The target, a bacterial HPt domain-containing protein, had the sequence: MSEGNELIDMEEILEIMDNDLELINECFQDFMNEYPQMLKNIQNAILSGDAKGLDSHAHKLKGSLRYLAASKTADIASKLEYKGKTGELEGTESILETLSESCEKLKVFMNAYKS

The starting binder was a nanobody with the sequence: EVQLVESGGGLVQAGGSLRLSCAASGRTDEIYAMGWFRQAPGKERTFVARIFLRIGRPYYADSVKGRFTISRDNAKNTVYLQMNSLKPEDTAIYYCAARALPSSRGIYRYWGQGTQVTVSS

The predicted pose of the binder on its target:
């Protein structure tokens, strides 16, 4: 059985948040407001060669995504976190581009969910 | 790998107040909710209150609504339980507990050792 194209596992997020739909909407709004700066922090770490910063900022974004049951996007952030841990920064700009695109898709989903 | 340490328990007269604290340490970055349970002698452990750490959304058992307040200080990885208007039936060991990712159907994965609260009449 394949996972299909779901960006957020709605059954899992309901479990995480005790079926509190207003809490889910608040968490969606919080993420939509904060992720652009989180991505910028990751970008700055990559541009400056700051592997520890890359690890830390990617880890924070990964945690936010897992809290929202957004595992596909969280896995992308995990790749950047691993690159930060190892200090091997080749390929990180491409991964960041994919992560940014996935976050934009999450934003579209979150906005459609509220309607 | 997460440790929870409760403090603030003690002996208090009915109608009095206590504030419990629970400090989380270790790998706390995946904890998304913390709460309190209590166990009176010879009874099952029961839910008291929990708080979602990111948004600060509390939830209370009916028996403590209006008397107890849960709060958090994320910078210190600590939650608090302010217990007012205490009654003898609030006497119990109070346990701090935490829910962590990955999700396990709302199961509290980490538990503290407990702190005794005794309310005398």
């Amino acid at each position: 059985m394949s996972e299909g194209n779901e960006l957020i596992d709605m059954e899992e997020i309901l479990e995480i948040m005790d079926n509190d739909l207003e809490l889910i909407n608040e968490c969606f709004q919080d993420f939509m407001n904060e992720y652009p700066q989180m991505l910028k922090n990751i970008q700055n770490a990559i541009l400056s060669g700051d592997a520890k910063g890359l690890d830390s900022h990617a880890h924070k974004l990964k945690g936010s995504l897992r809290y929202l049951a957004a595992s596909k996007t969280a896995d992308i952030a995990s790749k950047l976190e691993y690159k930060g841990k190892t200090g091997e920064l080749e390929g990180t700009e491409s991964i960041l581009e994919t992560l940014s695109e996935s976050c934009e898709k999450l934003k579209v989903f979150m906005n459609a969910y509220k309607s | 790998e997460v440790q929870l340490v409760e403090s603030g328990g003690g002996l208090v007269q009915a109608g009095g107040s206590l504030r419990l604290s629970c400090a989380a340490s270790g790998r706390t970055d995946e904890i998304y909710a913390m709460g309190w349970f209590r166990q009176a002698p010879g009874k099952e452990r029961t839910f008291v209150a929990r708080i979602f750490l990111r948004i600060g959304r509390p939830y209370y058992a009916d028996s403590v609504k209006g008397r107890f307040t849960i709060s958090r200080d994320n910078a210190k990885n600590t939650v608090y339980l302010q217990m007012n208007s205490l009654k003898p039936e609030d006497t119990a060991i109070y346990y701090c507990a935490a829910r962590a990712l990955p999700s396990s159907r709302g199961i509290y994965r980490y538990w503290g050792q407990g702190t005794q609260v005794t309310v005398s009449s």

The largely helical target site combined a hydrophobic patch (Ile16, Met17, Leu23, Tyr67) with many acidic residues, including Glu15, Asp18, Asp20, Glu26 and Asp30. In the starting nanobody, Tyr32, Phe52, Ile55 and Leu101 lay against the patch, while Arg50, Arg57 and Arg99 formed salt bridges with the acids. Residues are numbered sequentially along each chain, not by an antibody scheme. Binding was never measured, and every structure and outcome described here was a computational prediction.

## Mutant 1

With Tyr32Trp and Arg99Gln, the nanobody scored below the starting design, which remained the current lead. Trp32 still touched target Ile16 and Tyr67 and added a backbone hydrogen bond to the latter. Neutral Gln99, however, lost the salt bridge to target Asp18, which may have outweighed that gain.

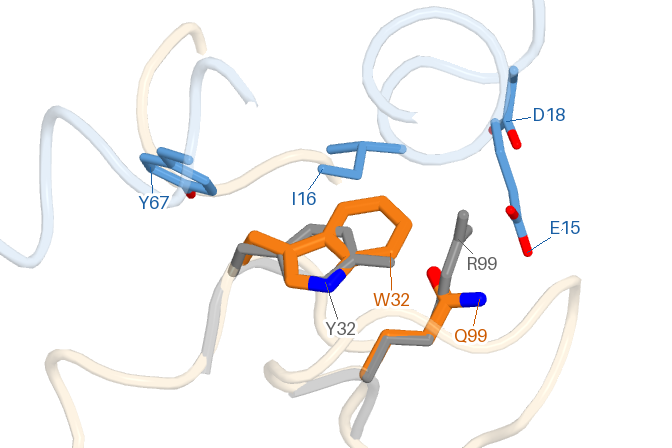
Tyr32Trp and Arg99Gln beside target Ile16, Asp18 and Tyr67, with old side chains gray, new ones orange and target residues blue. Throughout, dashed lines are the polar contacts of just the one model drawn; the text follows the consensus of the predictions, so the two can differ.

## Mutant 2

Phe52Ser with Arg57Asn scored far below the current lead, and no reliable binding position emerged. Phe52 had covered target Ile16, Met17, Asp18 and Leu23, while Arg57 had paired with target Asp20 and Glu26. Smaller, neutral polar residues probably supplied neither the hydrophobic surface nor the charge.

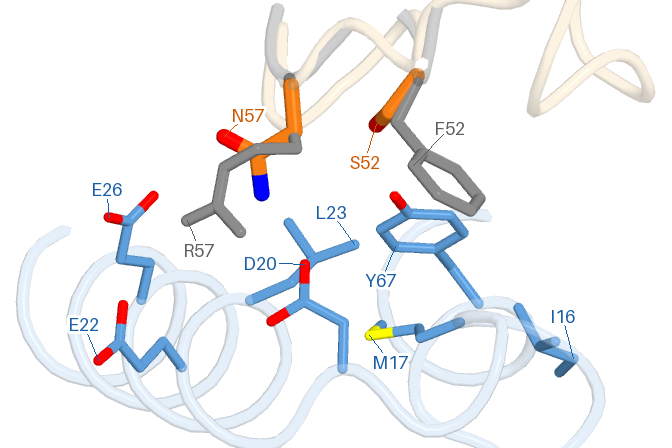
Arg57Asn and Phe52Ser, superimposed on the earlier pose, near target Ile16, Asp20, Leu23 and Glu26.

## Mutant 3

The combination of Ile55Leu, Gly56Asp, Ile107Leu and Tyr108Ala scored below the current lead. Leu55 touched target Asp30 in place of Leu23, and Leu107 met target Glu15 as binder Arg105 left it. Binder positions 56 and 108 had no stable contacts before or after, and these exchanges did not clearly explain the decline.

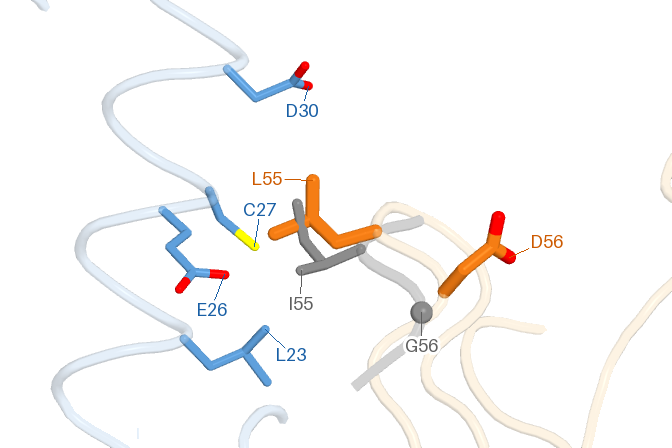
Ile55Leu and Gly56Asp with target Leu23, Glu26, Cys27 and Asp30.

## Mutant 4

Ile55Phe and Arg99Asp put the mutant far below the current lead. The complex could not be modelled with confidence. Asp99 plausibly turned an attraction to target Asp18 into repulsion, and phenylalanine may have fitted poorly where Ile55 had met target Leu23, Glu26 and Cys27.

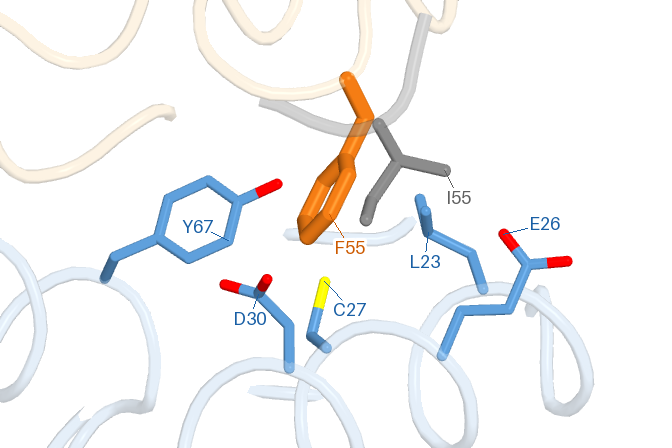
Ile55Phe among target Leu23, Glu26, Cys27, Asp30 and Tyr67.

## Mutant 5

A mutant carrying Tyr32Glu and Ser103Arg scored far below the current lead, and its placement was uncertain. Glu32 removed a ring from target Ile16 and Tyr67 and brought negative charge toward an acidic site. Arg103 added bulk where serine had touched target Ile16, so either replacement could have been responsible.

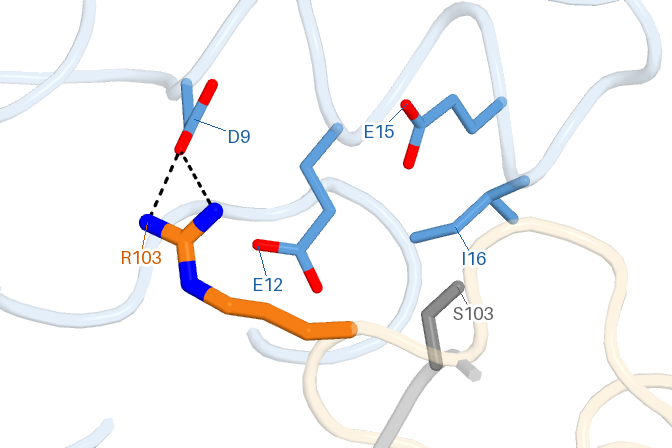
Ser103Arg near target Asp9, Glu12, Glu15 and Ile16.

## Mutant 6

Pro58Thr together with Arg109Ala scored above the current lead, and both were carried forward. Neither position made a lasting target contact in either design. Binder Tyr59 gained a hydrogen bond to target Asp20, perhaps because losing the adjacent proline relaxed the backbone. That bond had also appeared in mutant 1, so it was at most a partial explanation.

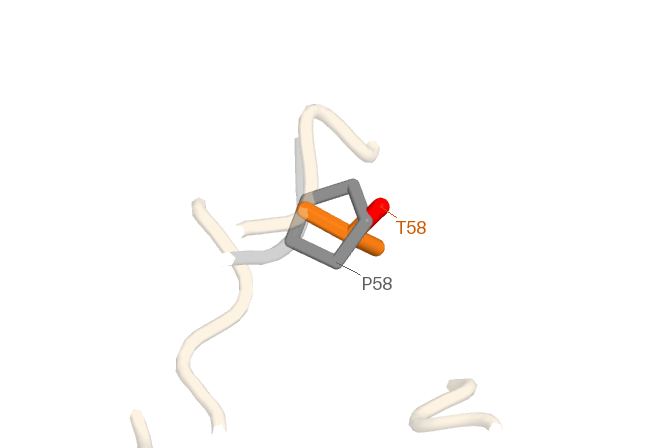
Pro58Thr, with no target residue near enough to be drawn.

## Mutant 7

With Tyr32Glu, Phe52Tyr, Arg57Lys and Leu101Asn, the design scored far below the current lead. No dependable pose was found. Three replacements made the binder more polar opposite the target's hydrophobic patch, a likely cost. Lys57 kept its charge but may not have reproduced arginine's bridges to target Asp20, Glu22 and Glu26.

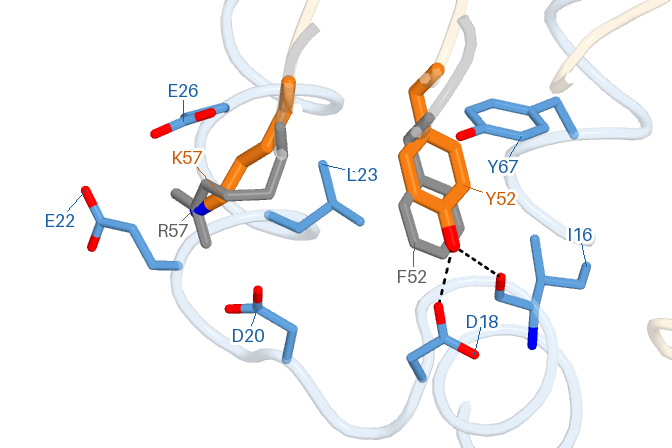
Phe52Tyr and Arg57Lys with target Asp18, Asp20, Glu22, Leu23 and Glu26.

## Mutant 8

Ile55Lys and Ser103Gly lifted the mutant above the current lead, which it replaced. Like isoleucine, Lys55 lay along target Leu23 and Glu26, but it also formed a salt bridge with target Asp30. Position 103 left target Ile16, and binder Gly103 and Ser104 both made backbone hydrogen bonds to target Arg66, possibly helped by glycine's flexibility. Binder Tyr32 also bonded to the backbone of target Ile16. The contributions of the two replacements could not be separated.

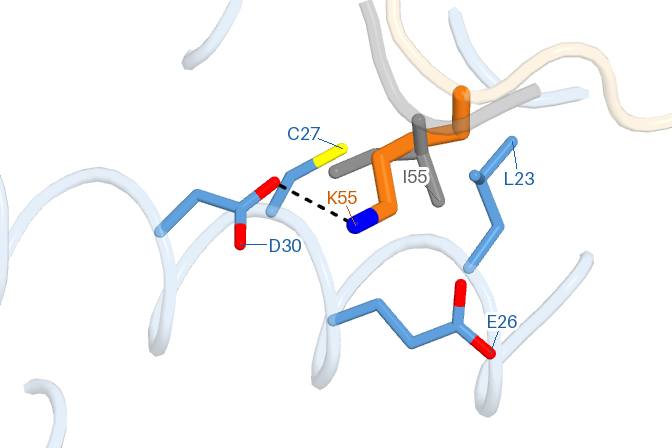
Ile55Lys beside target Leu23, Glu26, Cys27 and Asp30.

## Mutant 9

Asp29Ser, Lys55Arg, Arg57His and Leu101Gln together scored far below the current lead. Although Arg55 bridged to target Glu26 and Asp30, His57 offered only a hydrogen bond to Glu26 in place of arginine's salt bridges. Ser29 lost target His59, Gln101 lost target Arg66 and Tyr67, and the binder's backbone bonds to Arg66 disappeared. These losses apparently exceeded any local gain.

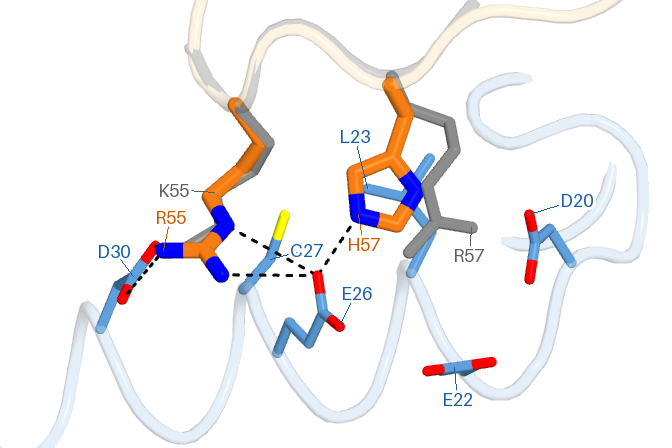
Lys55Arg and Arg57His near target Asp20, Leu23, Glu26 and Asp30.

## Mutant 10

Introducing Arg50Tyr, Phe52Leu, Leu101Tyr and Arg105His left the design far below the current lead. Tyr50 reduced the salt bridge with target Asp18 to a hydrogen bond, and His105 lost those with target Asp9 and Glu12. Leu52 only grazed the hydrophobic patch, and Tyr101 lacked leucine's contact with target Tyr67. Both charge pairing and fit seemed to have suffered.

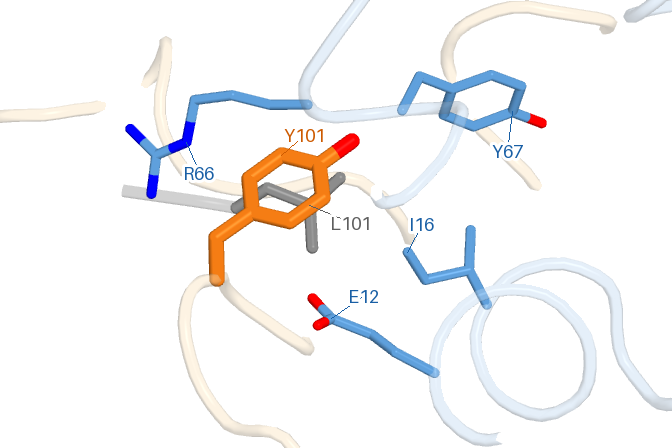
Leu101Tyr with target Glu12, Ile16, Arg66 and Tyr67.

## Mutant 11

The mutant bearing Lys55Val, Ala100Ser, Pro102Asp and Ile107Thr scored above the current lead, and all four replacements were kept. Val55 gave up lysine's salt bridge and rested against target Glu26, Cys27 and Asp30. Thr107 lost isoleucine's contacts with target Glu15 and Ile16, while binder positions 100 and 102 still had no stable partner.

Target Arg66 lost its bonds to the binder backbone but gained a salt bridge with binder Glu30. Binder Arg54 and Arg105 also settled against target Ser64 and Glu15, respectively. A loop rearrangement may have helped, but no single replacement could be credited.

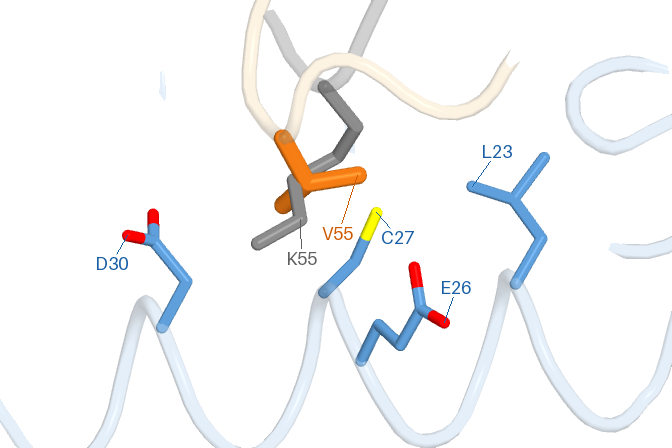
Lys55Val next to target Leu23, Glu26, Cys27 and Asp30.

## Mutant 12

Phe52Leu, Arg54Asp, Tyr59His and Arg99Glu scored far below the current lead and yielded no trustworthy complex. Arg54 had hydrogen-bonded to target Ser64 and Arg99 had paired with target Asp18, so reversing both charges probably set the binder against the acidic surface. The mutant also lacked the phenyl ring on target Met17 and Leu23 and the tyrosine that had bonded to target Asp20.

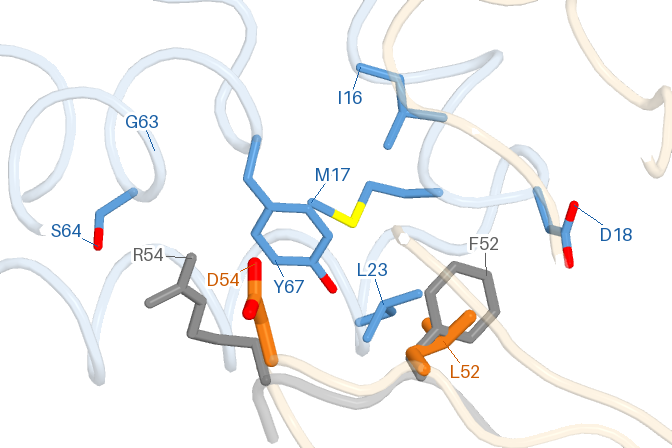
Arg54Asp and Phe52Leu, overlaid on the earlier pose, with target Met17, Leu23, Ser64 and Tyr67.

## Mutant 13

Pairing Arg99Asn with Leu101Ala brought the design far below the current lead. Asn99 lost the salt bridge to target Asp18, and the shorter Ala101 reached target Arg66 but not Ile16. Binder Asp29 and Glu30 also parted from target His59 and Arg66, suggesting that the disturbance had spread.

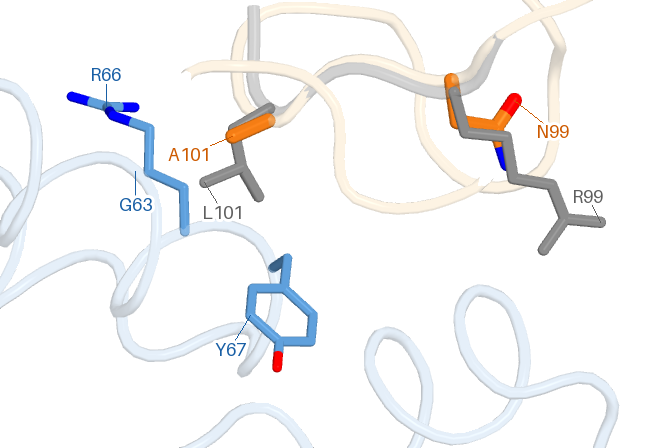
Leu101Ala and Arg99Asn, with the old binder superimposed on the new pose and target Gly63, Arg66 and Tyr67 drawn.

## Mutant 14

With Leu101Gln and Arg105His, the nanobody scored below the current lead. Gln101 traded leucine's contacts with target Ile16 and Arg66 for a hydrogen bond to the backbone of target Gly63. His105 bonded to target Glu12 but lost the salt bridge to Glu15, and binder Glu30 lost its bridge to target Arg66. The new hydrogen bonds appeared not to compensate.

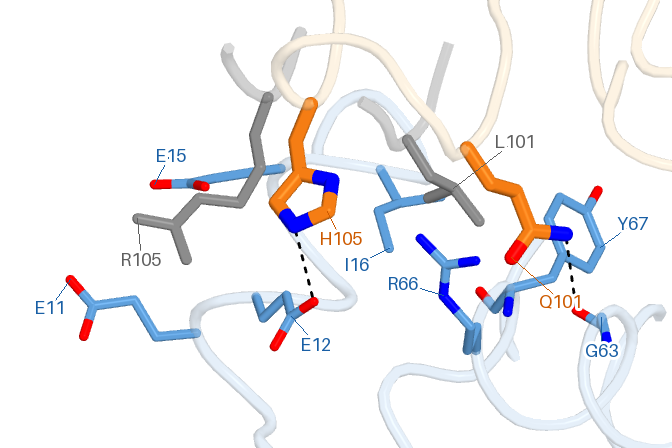
Arg105His and Leu101Gln near target Glu12, Glu15, Ile16, Gly63 and Arg66.

## Mutant 15

Asp29Gly and Tyr32Asn scored far below the current lead. Gly29 merely brushed target His59, to which aspartate had hydrogen-bonded, and Asn32 kept target Tyr67 but lost Ile16. Binder Arg99 gained a bond to the backbone of Ile16, which presumably did not make up for the missing ring and His59 bond.

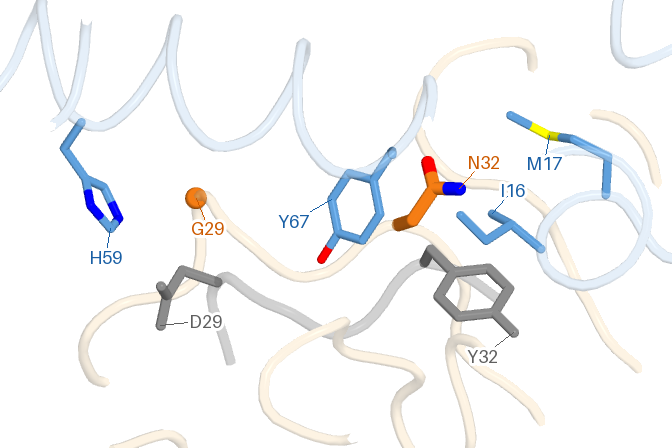
Tyr32Asn and Asp29Gly with target Ile16, Met17, His59 and Tyr67.

## Mutant 16

Arg27Gly, Tyr32Arg, Arg54Glu and Arg57Lys placed the mutant far below the current lead, with its orientation on the target unresolved. Binder Arg27 had only skimmed target His59. The likelier causes were the lost ring against target Ile16 and Tyr67, the charge reversal beside target Asp30, and lysine's more limited ability to bridge several acids.

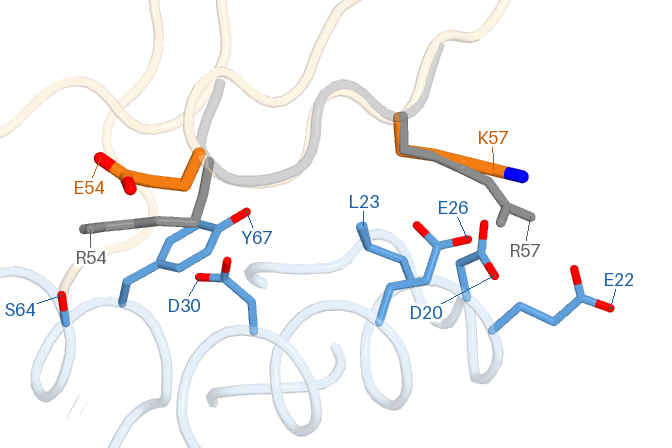
Arg57Lys and Arg54Glu, placed on the earlier pose, near target Asp20, Glu26, Asp30 and Ser64.

## The resulting design

Mutant 11 was the best design overall and scored far above the start, with a confidently predicted interface. It carried Ile55Val, Pro58Thr, Ala100Ser, Pro102Asp, Ser103Gly, Ile107Thr and Arg109Ala.

Its sequence was: EVQLVESGGGLVQAGGSLRLSCAASGRTDEIYAMGWFRQAPGKERTFVARIFLRVGRTYYADSVKGRFTISRDNAKNTVYLQMNSLKPEDTAIYYCAARSLDGSRGTYAYWGQGTQVTVSS

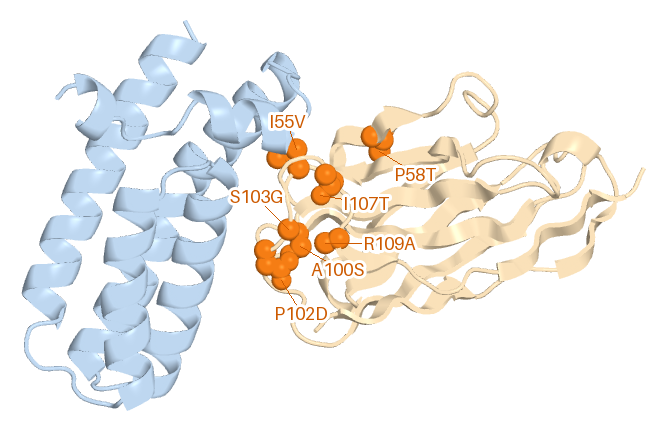
The final complex, with the target pale blue, the binder pale orange and side chains that differ from the start as orange spheres.

Because every mutant combined replacements, preferences at individual positions remained inferences. The predictions favored a binder that covered the target's hydrophobic patch with aromatic Tyr32 and Phe52 and aliphatic Leu101. Around these they favored arginines facing the target's acids: Arg50 and Arg99 at Asp18, Arg57 at Asp20, Glu22 and Glu26, Arg105 at Glu15, and Arg54 beside Asp30 and Ser64. Acidic binder residues suited positions 29 and 30, opposite target His59 and Arg66, and binder Tyr59 supplied a hydrogen bond to target Asp20.

The predicted gains came with all these residues intact. They involved position 55, which accommodated isoleucine, lysine or valine, and nearby loop positions with little or no direct contact. The changes to avoid, by the same predictions, were neutralizing or reversing the interface arginines and placing small or polar side chains at binder positions 32, 52 and 101.